# A minibinder at the edge of a universal stress protein's sheet

An arginine ends the chain of our target, a universal stress protein from Lactococcus. It offers a binder a positive charge, a long side chain to lie against, and a backbone available for hydrogen bonding. Every structure and binding verdict here comes from computation, not experiment.

Here is the target: MSNYKKVLVPLDGSENSYKALREAAEIARFNNDELFILTVQDDGSLYGHALPILKQNYTKASEMILQKALDIVKDILNPQTFVVVGSPKRQIVEFATEQKADLIVIGATGSNYFERMTLGSTTAYVVNHAPCHVTVVR

And here is the starting minibinder, 71 residues long: MSEATKKMLEFALDLAEQFGGAEILDMEIKDEPPEYVRAKVKSKKTGKKRMITVTQSKSGALVAFIQQLPN

A model of the two together, with the target as the first chain:
């Protein structure tokens, strides 16, 4: 098995996304891989009158998500965090392509989870369109 | 079969279903530590073949590695 050099973990603040981050941290620690932690802010352009409020709320949410992520991976040397704006499923695949990620580690479900869901729509899209290997965590 | 292996099998089958009602081409189940389930699947919608390997981490998480296979 080739050694993964760049491991991408998309986060949306759900417990399952943090579970995926914990598993990715184990992979990166064992292989001394680079860990790329990504959160995607929804594009607020559709909400013109609420843009300043929505943009501020997303920024605060992204900060909280990334702060918790950094605590989880405190033993990783220099994990890299990123915030991008847009559709989560498309931005995850685009970011993986642009950064030449070798592995995406993603939770089986996200923040829109309901009990009968086996795979979230973002995760399903990423599995089918990713430019690299994908690991799904449940 | 152990509970861990049953959960791994269930996760692998759930993933195969989400790949467009995949046809199971092969299944390997190792019910002795370190346990795993490995399924070779083919999407009925796209014809894409994938290998799904499910293990369980020390924390109890189910971890599924998904590889695109040549057609």
């Amino acid at each position: 098995m080739s050694n993964y050099k760049k491991v991408l973990v998309p986060l949306d603040g759900s417990e399952n996304s943090y579970k995926a981050l914990r598993e990715a941290a184990e992979i990166a620690r064992f292989n001394n891989d680079e860990l790329f932690i990504l959160t995607v802010q929804d594009d607020g352009s559709l909400y013109g009158h609420a843009l300043p409020i929505l943009k501020q709320n997303y920024t605060k949410a992204s900060e909280m998500i990334l702060q918790k992520a950094l605590d989880i991976v405190k033993d990783i040397l220099n994990p890299q965090t990123f915030v991008v704006v847009g559709s989560p499923k498309r931005q995850i695949v685009e970011f993986a392509t642009e950064q030449k990620a070798d592995l995406i580690v993603i939770g089986a479900t996200g923040s829109n989870y309901f009990e009968r869901m086996t795979l979230g729509s973002t995760t399903a899209y990423v599995v089918n369109h990713a430019p690299c290997h994908v690991t799904v965590v449940r | 079969m152990s509970e861990a292996t049953k959960k791994m099998l269930e996760f692998a089958l759930d993933l195969a279903e989400q790949f467009g009602g995949a046809e199971i081409l092969d299944m390997e189940i190792k019910d002795e530590p370190p346990e795993y389930v490995r399924a070779k699947v083919k999407s009925k919608k796209t014809g894409k073949k994938r290998m799904i390997t499910v293990t369980q981490s020390k924390s109890g998480a189910l971890v599924a590695f998904i590889q695109q296979l040549p057609n």

The binder's fourth strand pairs with the target's last, with backbone hydrogen bonds running from binder Leu62, Ala64 and Ile66 to target Arg138, Val136 and Val134, respectively. On one side, the binder's first helix covers a hydrophobic patch that includes target Leu119 and Val127. On the other, a binder turn meets Glu23 on a charged target helix.

Each round makes substitutions in the best binder so far, which we call the reference.

## S59N

By the model's reckoning, S59N is a stronger binder than the starting design. In the turn, serine and asparagine both hydrogen-bond to target Glu23. What changes is next door: binder Lys58 gains a salt bridge to target Glu26, which may outweigh its new proximity to the positive target Arg29. This variant becomes the reference.

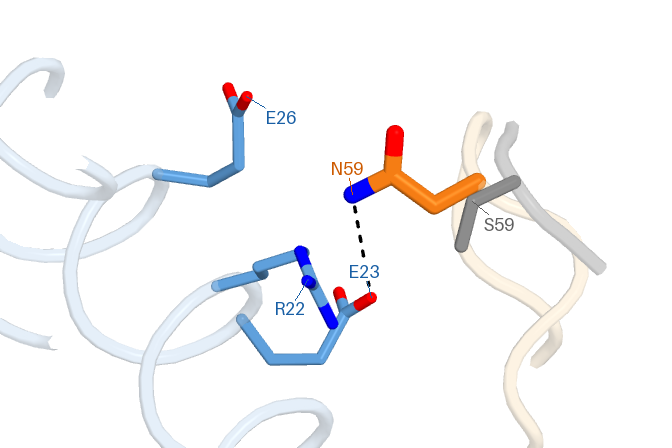
S59N near target Arg22, Glu23 and Glu26, with the old side chain gray, the new one orange and target residues blue. These views use one predicted model apiece and draw its polar contacts as dashes; some don't hold up in repeat predictions, and the text doesn't count them.

## F11Q

The predicted affinity of F11Q is far lower than the reference's. Phe11, on the binder's first helix, rests against target Val136 and Arg138. Glutamine keeps only the arginine, and binder Ala61 and Leu62 lose packing too. A polar amide seems a poor replacement for a ring over hydrophobic surface, and we keep Phe11.

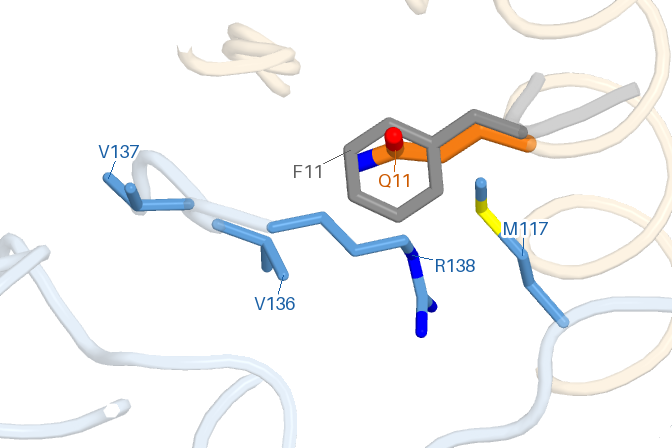
F11Q with target Met117, Val136, Val137 and Arg138.

## L15M

When L15M is introduced, the modelled complex is weaker. One helical turn along, binder Leu15 touches target Leu119, and methionine reaches Val127 and Val136 as well. However, the salt bridge from binder Lys58 disappears. That loss, or the cost of ordering a flexible side chain, may outweigh the added packing. Leucine stays.

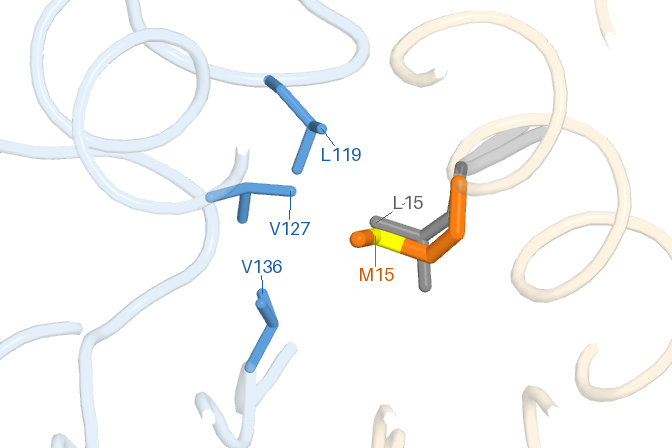
L15M with target Leu119, Val127 and Val136.

## Q67E

If the binder takes on Q67E, we expect enhanced engagement. On the pairing strand, glutamine only grazes target His133, while glutamate settles against it. An acid can suit a histidine neighbour, though what we see is packing, without a salt bridge. Glu67 joins the reference.

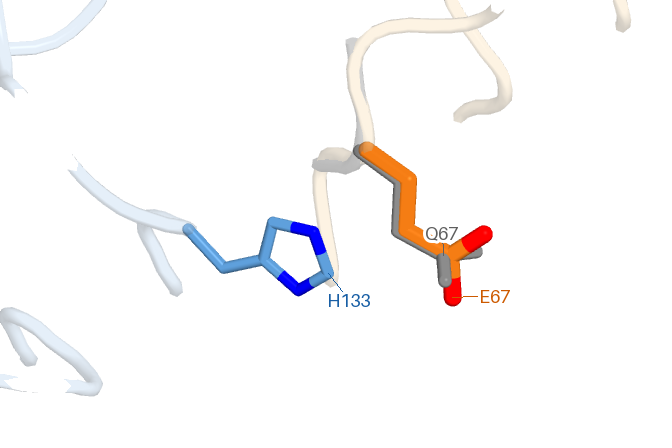
Q67E beside target His133.

## A61N/Q68P

The model rates A61N/Q68P a stronger binder than the reference. At one end of the pairing strand, binder Ala61 lies against target Lys19 and Glu23. Asparagine keeps Lys19, adds target Val137 and hydrogen-bonds to Glu23.

At the other end, proline meets target His133, where glutamine has no lasting contact. Binder Gln18 also picks up target Ala124. Either substitution could be responsible, and we carry both forward.

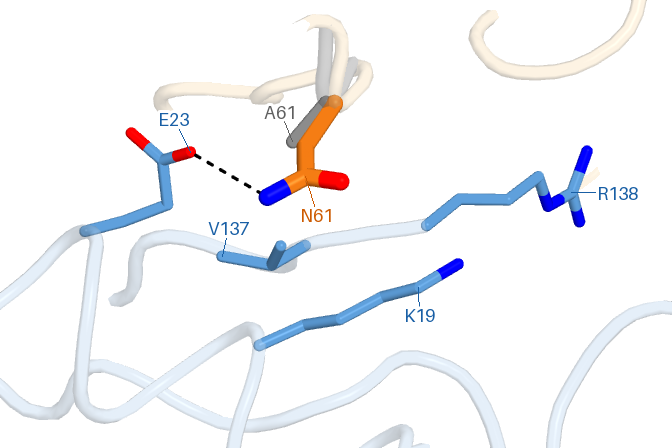
A61N with target Lys19, Glu23, Val137 and Arg138.

## F11V

For F11V, computed affinity is much lower. In the current reference, binder Phe11 spans target Ala108, Val136 and Arg138. Valine reaches only Arg138, and binder Leu15 also loses Val136. Taken with the glutamine result, this suggests that the position needs size as well as hydrophobicity. Phenylalanine remains.

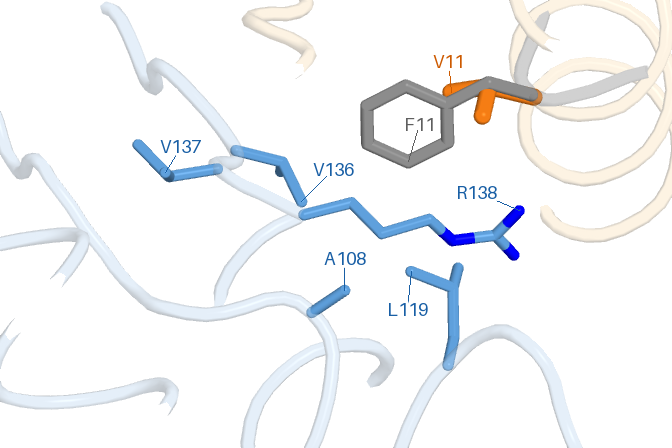
F11V with target Ala108, Leu119, Val136, Val137 and Arg138.

## I66L

With I66L introduced, the predicted complex is about as tight as before. Both isomers touch target Val127 and keep the strand's backbone bond to Val134. Leucine adds packing against Val134, and binder Arg50 hydrogen-bonds to the backbone of Val127, without evident benefit. We stay with isoleucine.

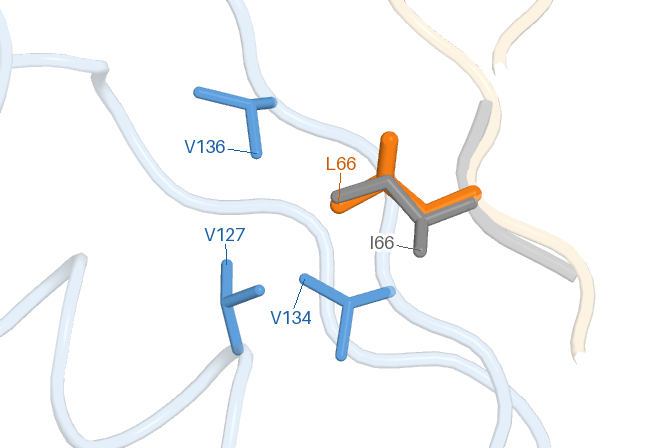
I66L with target Val127, Val134 and Val136.

## F65Y

Give the binder F65Y, and engagement is expected to be preserved. Either ring leans from the pairing strand onto target Thr135, and tyrosine's hydroxyl finds no new target partner. The reference is unchanged.

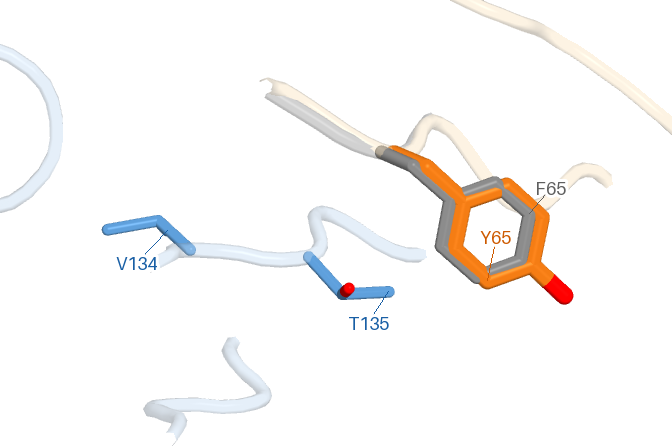
F65Y beside target Val134 and Thr135.

## Q18M

As the model sees it, Q18M binds about as well as the reference. On the binder's helix, Gln18 contacts target Leu119 and Ala124, and its backbone hydrogen-bonds to Asn128. Methionine keeps that packing and adds target Val127 but loses the hydrogen bond, plausibly an even trade. Glutamine stays.

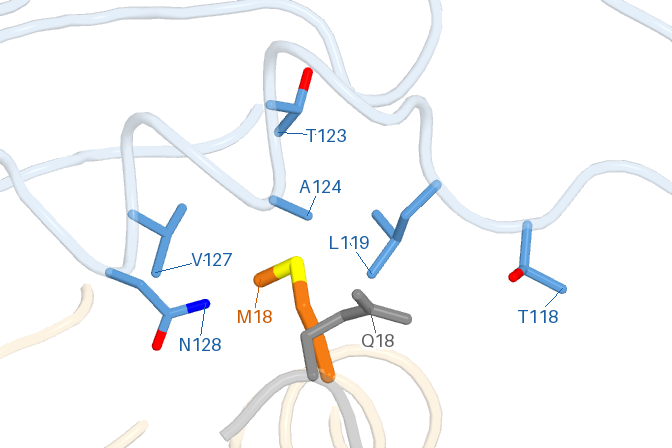
Q18M with target Thr118, Leu119, Thr123, Ala124, Val127 and Asn128.

## L15F/V63A

Predicted affinity is far lower for L15F/V63A. At binder position 15, phenylalanine keeps target Leu119 but exchanges Val136 for Val127. On the strand, binder Val63 rests against target Glu23, whereas alanine merely brushes Thr135 and Val136.

Other contacts shift in both directions: binder Phe19 gains target Asn128, for instance, while binder Gln18 loses Ala124 and its hydrogen bond. Crowding at the helix, a gap at the strand, or both could be to blame. We take neither substitution.

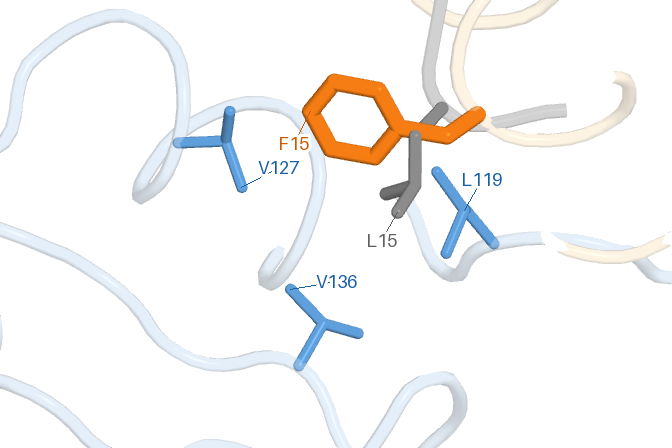
L15F with target Leu119, Val127 and Val136.

## S57Q/P68A

When S57Q/P68A goes in, the computed complex is much weaker. Ser57, on the binder's third strand, hydrogen-bonds to target Glu23, while the longer glutamine only lies against it. Alanine gives up proline's contact with target His133, and binder Asn61 loses target Lys19. We cannot apportion the damage, and the reference stands.

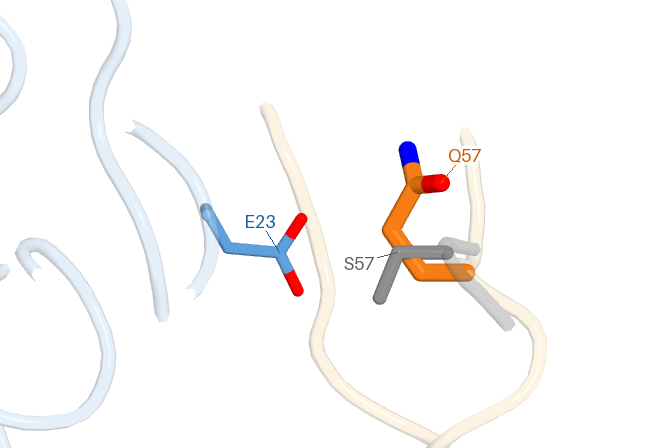
S57Q beside target Glu23.

## L15F/N61A

If the binder takes on L15F/N61A, its predicted engagement is severely impaired. This time phenylalanine keeps leucine's target partners, Leu119 and Val136. Alanine still touches target Glu23 but loses asparagine's hydrogen bond to it, along with Lys19 and Val137.

Binder Gln18 loses the same contacts as in the other L15F variant, hinting that the ring disturbs its helical neighbour, though neither round isolates it. Both substitutions are dropped.

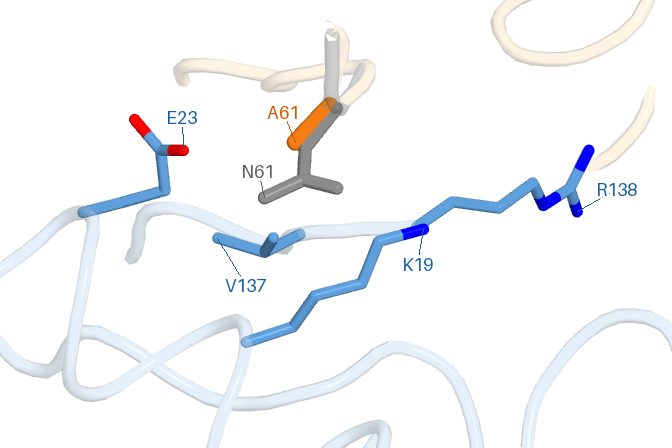
N61A with target Lys19, Glu23, Val137 and Arg138.

## R50L/N61M

By the model's reckoning, R50L/N61M is a weaker binder. Arg50, on the binder's third strand, skims target Val127 and Asn128, and leucine makes no stable contact. Methionine at position 61 retains asparagine's target neighbours but cannot donate its hydrogen bond to Glu23. That is a plausible cause, although R50L and shifts in the helix contacts may contribute. We keep the reference.

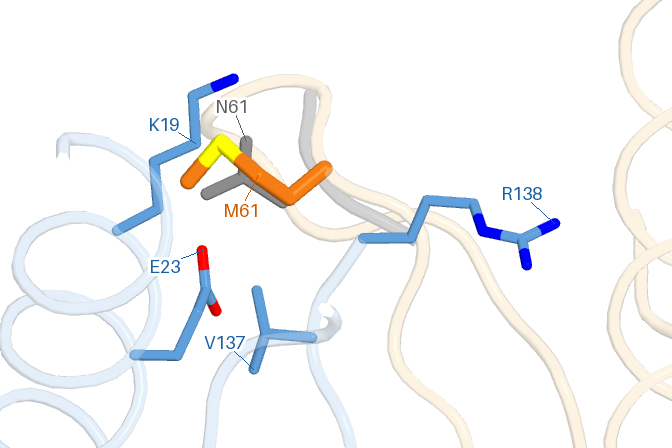
N61M with target Lys19, Glu23, Val137 and Arg138.

## L15V

The computed affinity of L15V is essentially the same. Leucine sits against target Leu119 and Val136, while valine hardly reaches Leu119. The contacts alone do not explain this tolerance; perhaps packing here contributes little. Leu15 remains in the binder.

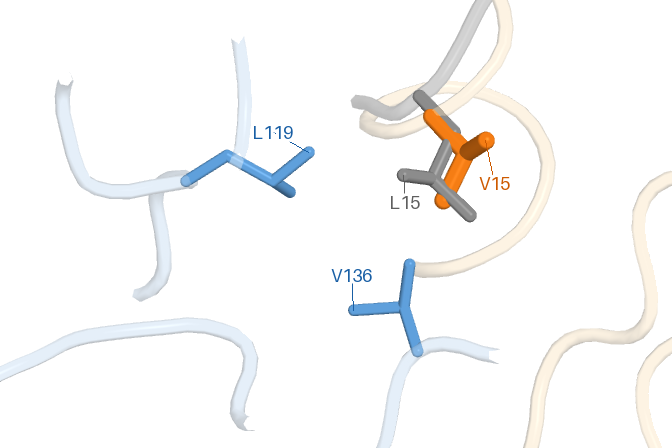
L15V with target Leu119 and Val136.

## A64V/F65Y

Introducing A64V/F65Y makes the modelled complex far weaker. Valine keeps alanine's backbone bond to target Val136 and adds packing there, while tyrosine retains Thr135. But the binder's helix suffers: Asp14 loses its salt bridge to target Arg138, Leu15 loses target Val136, and Gln18 loses target Ala124.

Since F65Y alone is neutral, suspicion falls on A64V, whose branched side chain may wedge the helix away. Neither is kept.

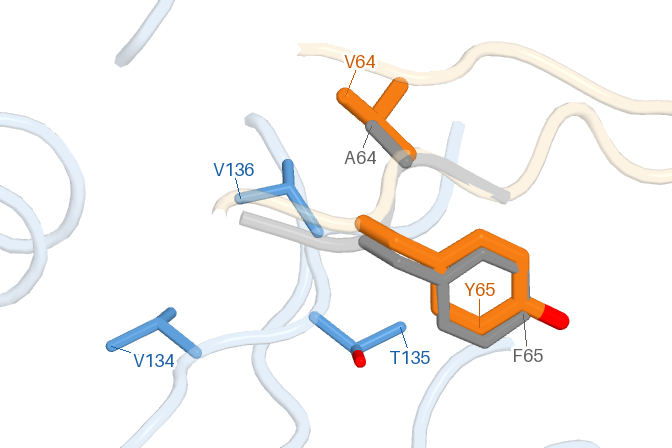
A64V/F65Y with target Val134, Thr135 and Val136.

## S57K/I66V

With S57K/I66V, we expect engagement to be greatly impaired. Lysine replaces serine's hydrogen bond with salt bridges to target Glu23 and Glu26, but binder Asn59 loses its own bond to Glu23. Valine keeps the backbone pairing yet falls short of target Val127, and binder Phe65 moves from target Thr135 to His133. Whichever substitution is responsible, the new charge pairs apparently cannot compensate. The reference holds.

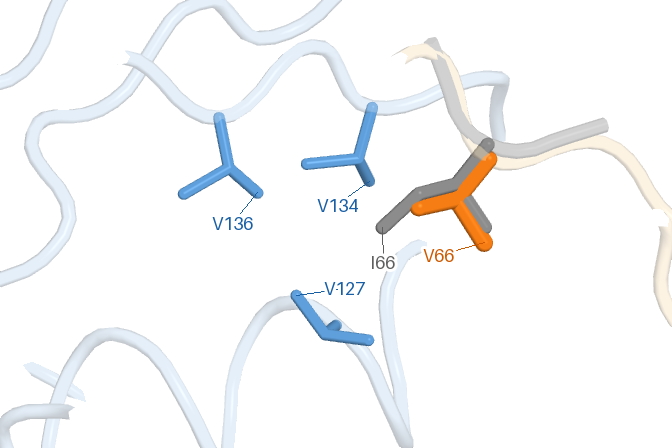
I66V with target Val127, Val134 and Val136.

## What this target wants

The best design carries S59N/A61N/Q67E/Q68P: MSEATKKMLEFALDLAEQFGGAEILDMEIKDEPPEYVRAKVKSKKTGKKRMITVTQSKNGNLVAFIEPLPN

It is predicted to bind far better than the starting design, with a confidently modelled interface.

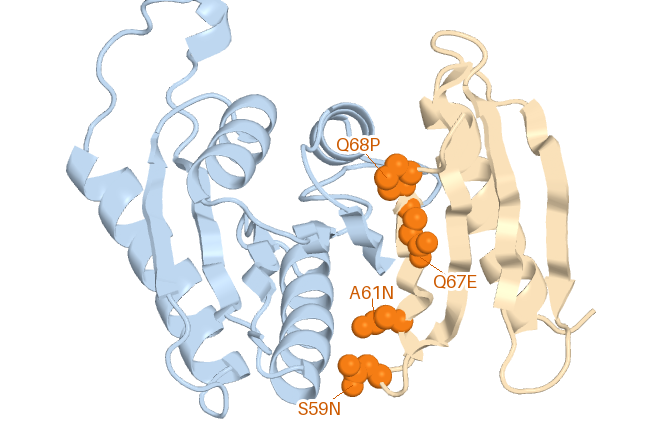
The final complex, with the target pale blue, the binder pale orange and side chains that differ from the start as orange spheres.

The predictions favor a binder strand paired with target Val134, Val136 and Arg138. Along it, they favor a small alanine at 64, phenylalanine or tyrosine at 65, and isoleucine or leucine at 66 to reach target Val127. Binder Glu67 and Pro68 finish the strand against target His133.

On the binder's helix, they favor a large hydrophobic ring at 11, with Asp14 nearby to pair with target Arg138. Position 15 accepts leucine or valine, and 18 accepts glutamine or methionine. Around target Glu23, the preferred arrangement is compact, neutral hydrogen-bond donors, binder Ser57, Asn59 and Asn61, with Val63 packed alongside. The evidence at 57, 61, 63 and 68 comes only from paired substitutions.

The predictions argue against a small or polar residue at binder position 11 and methionine at 15, and more tentatively against a ring at 15 or extra bulk at 64. On this surface, they discourage gaining a contact at the expense of those its neighbours already make.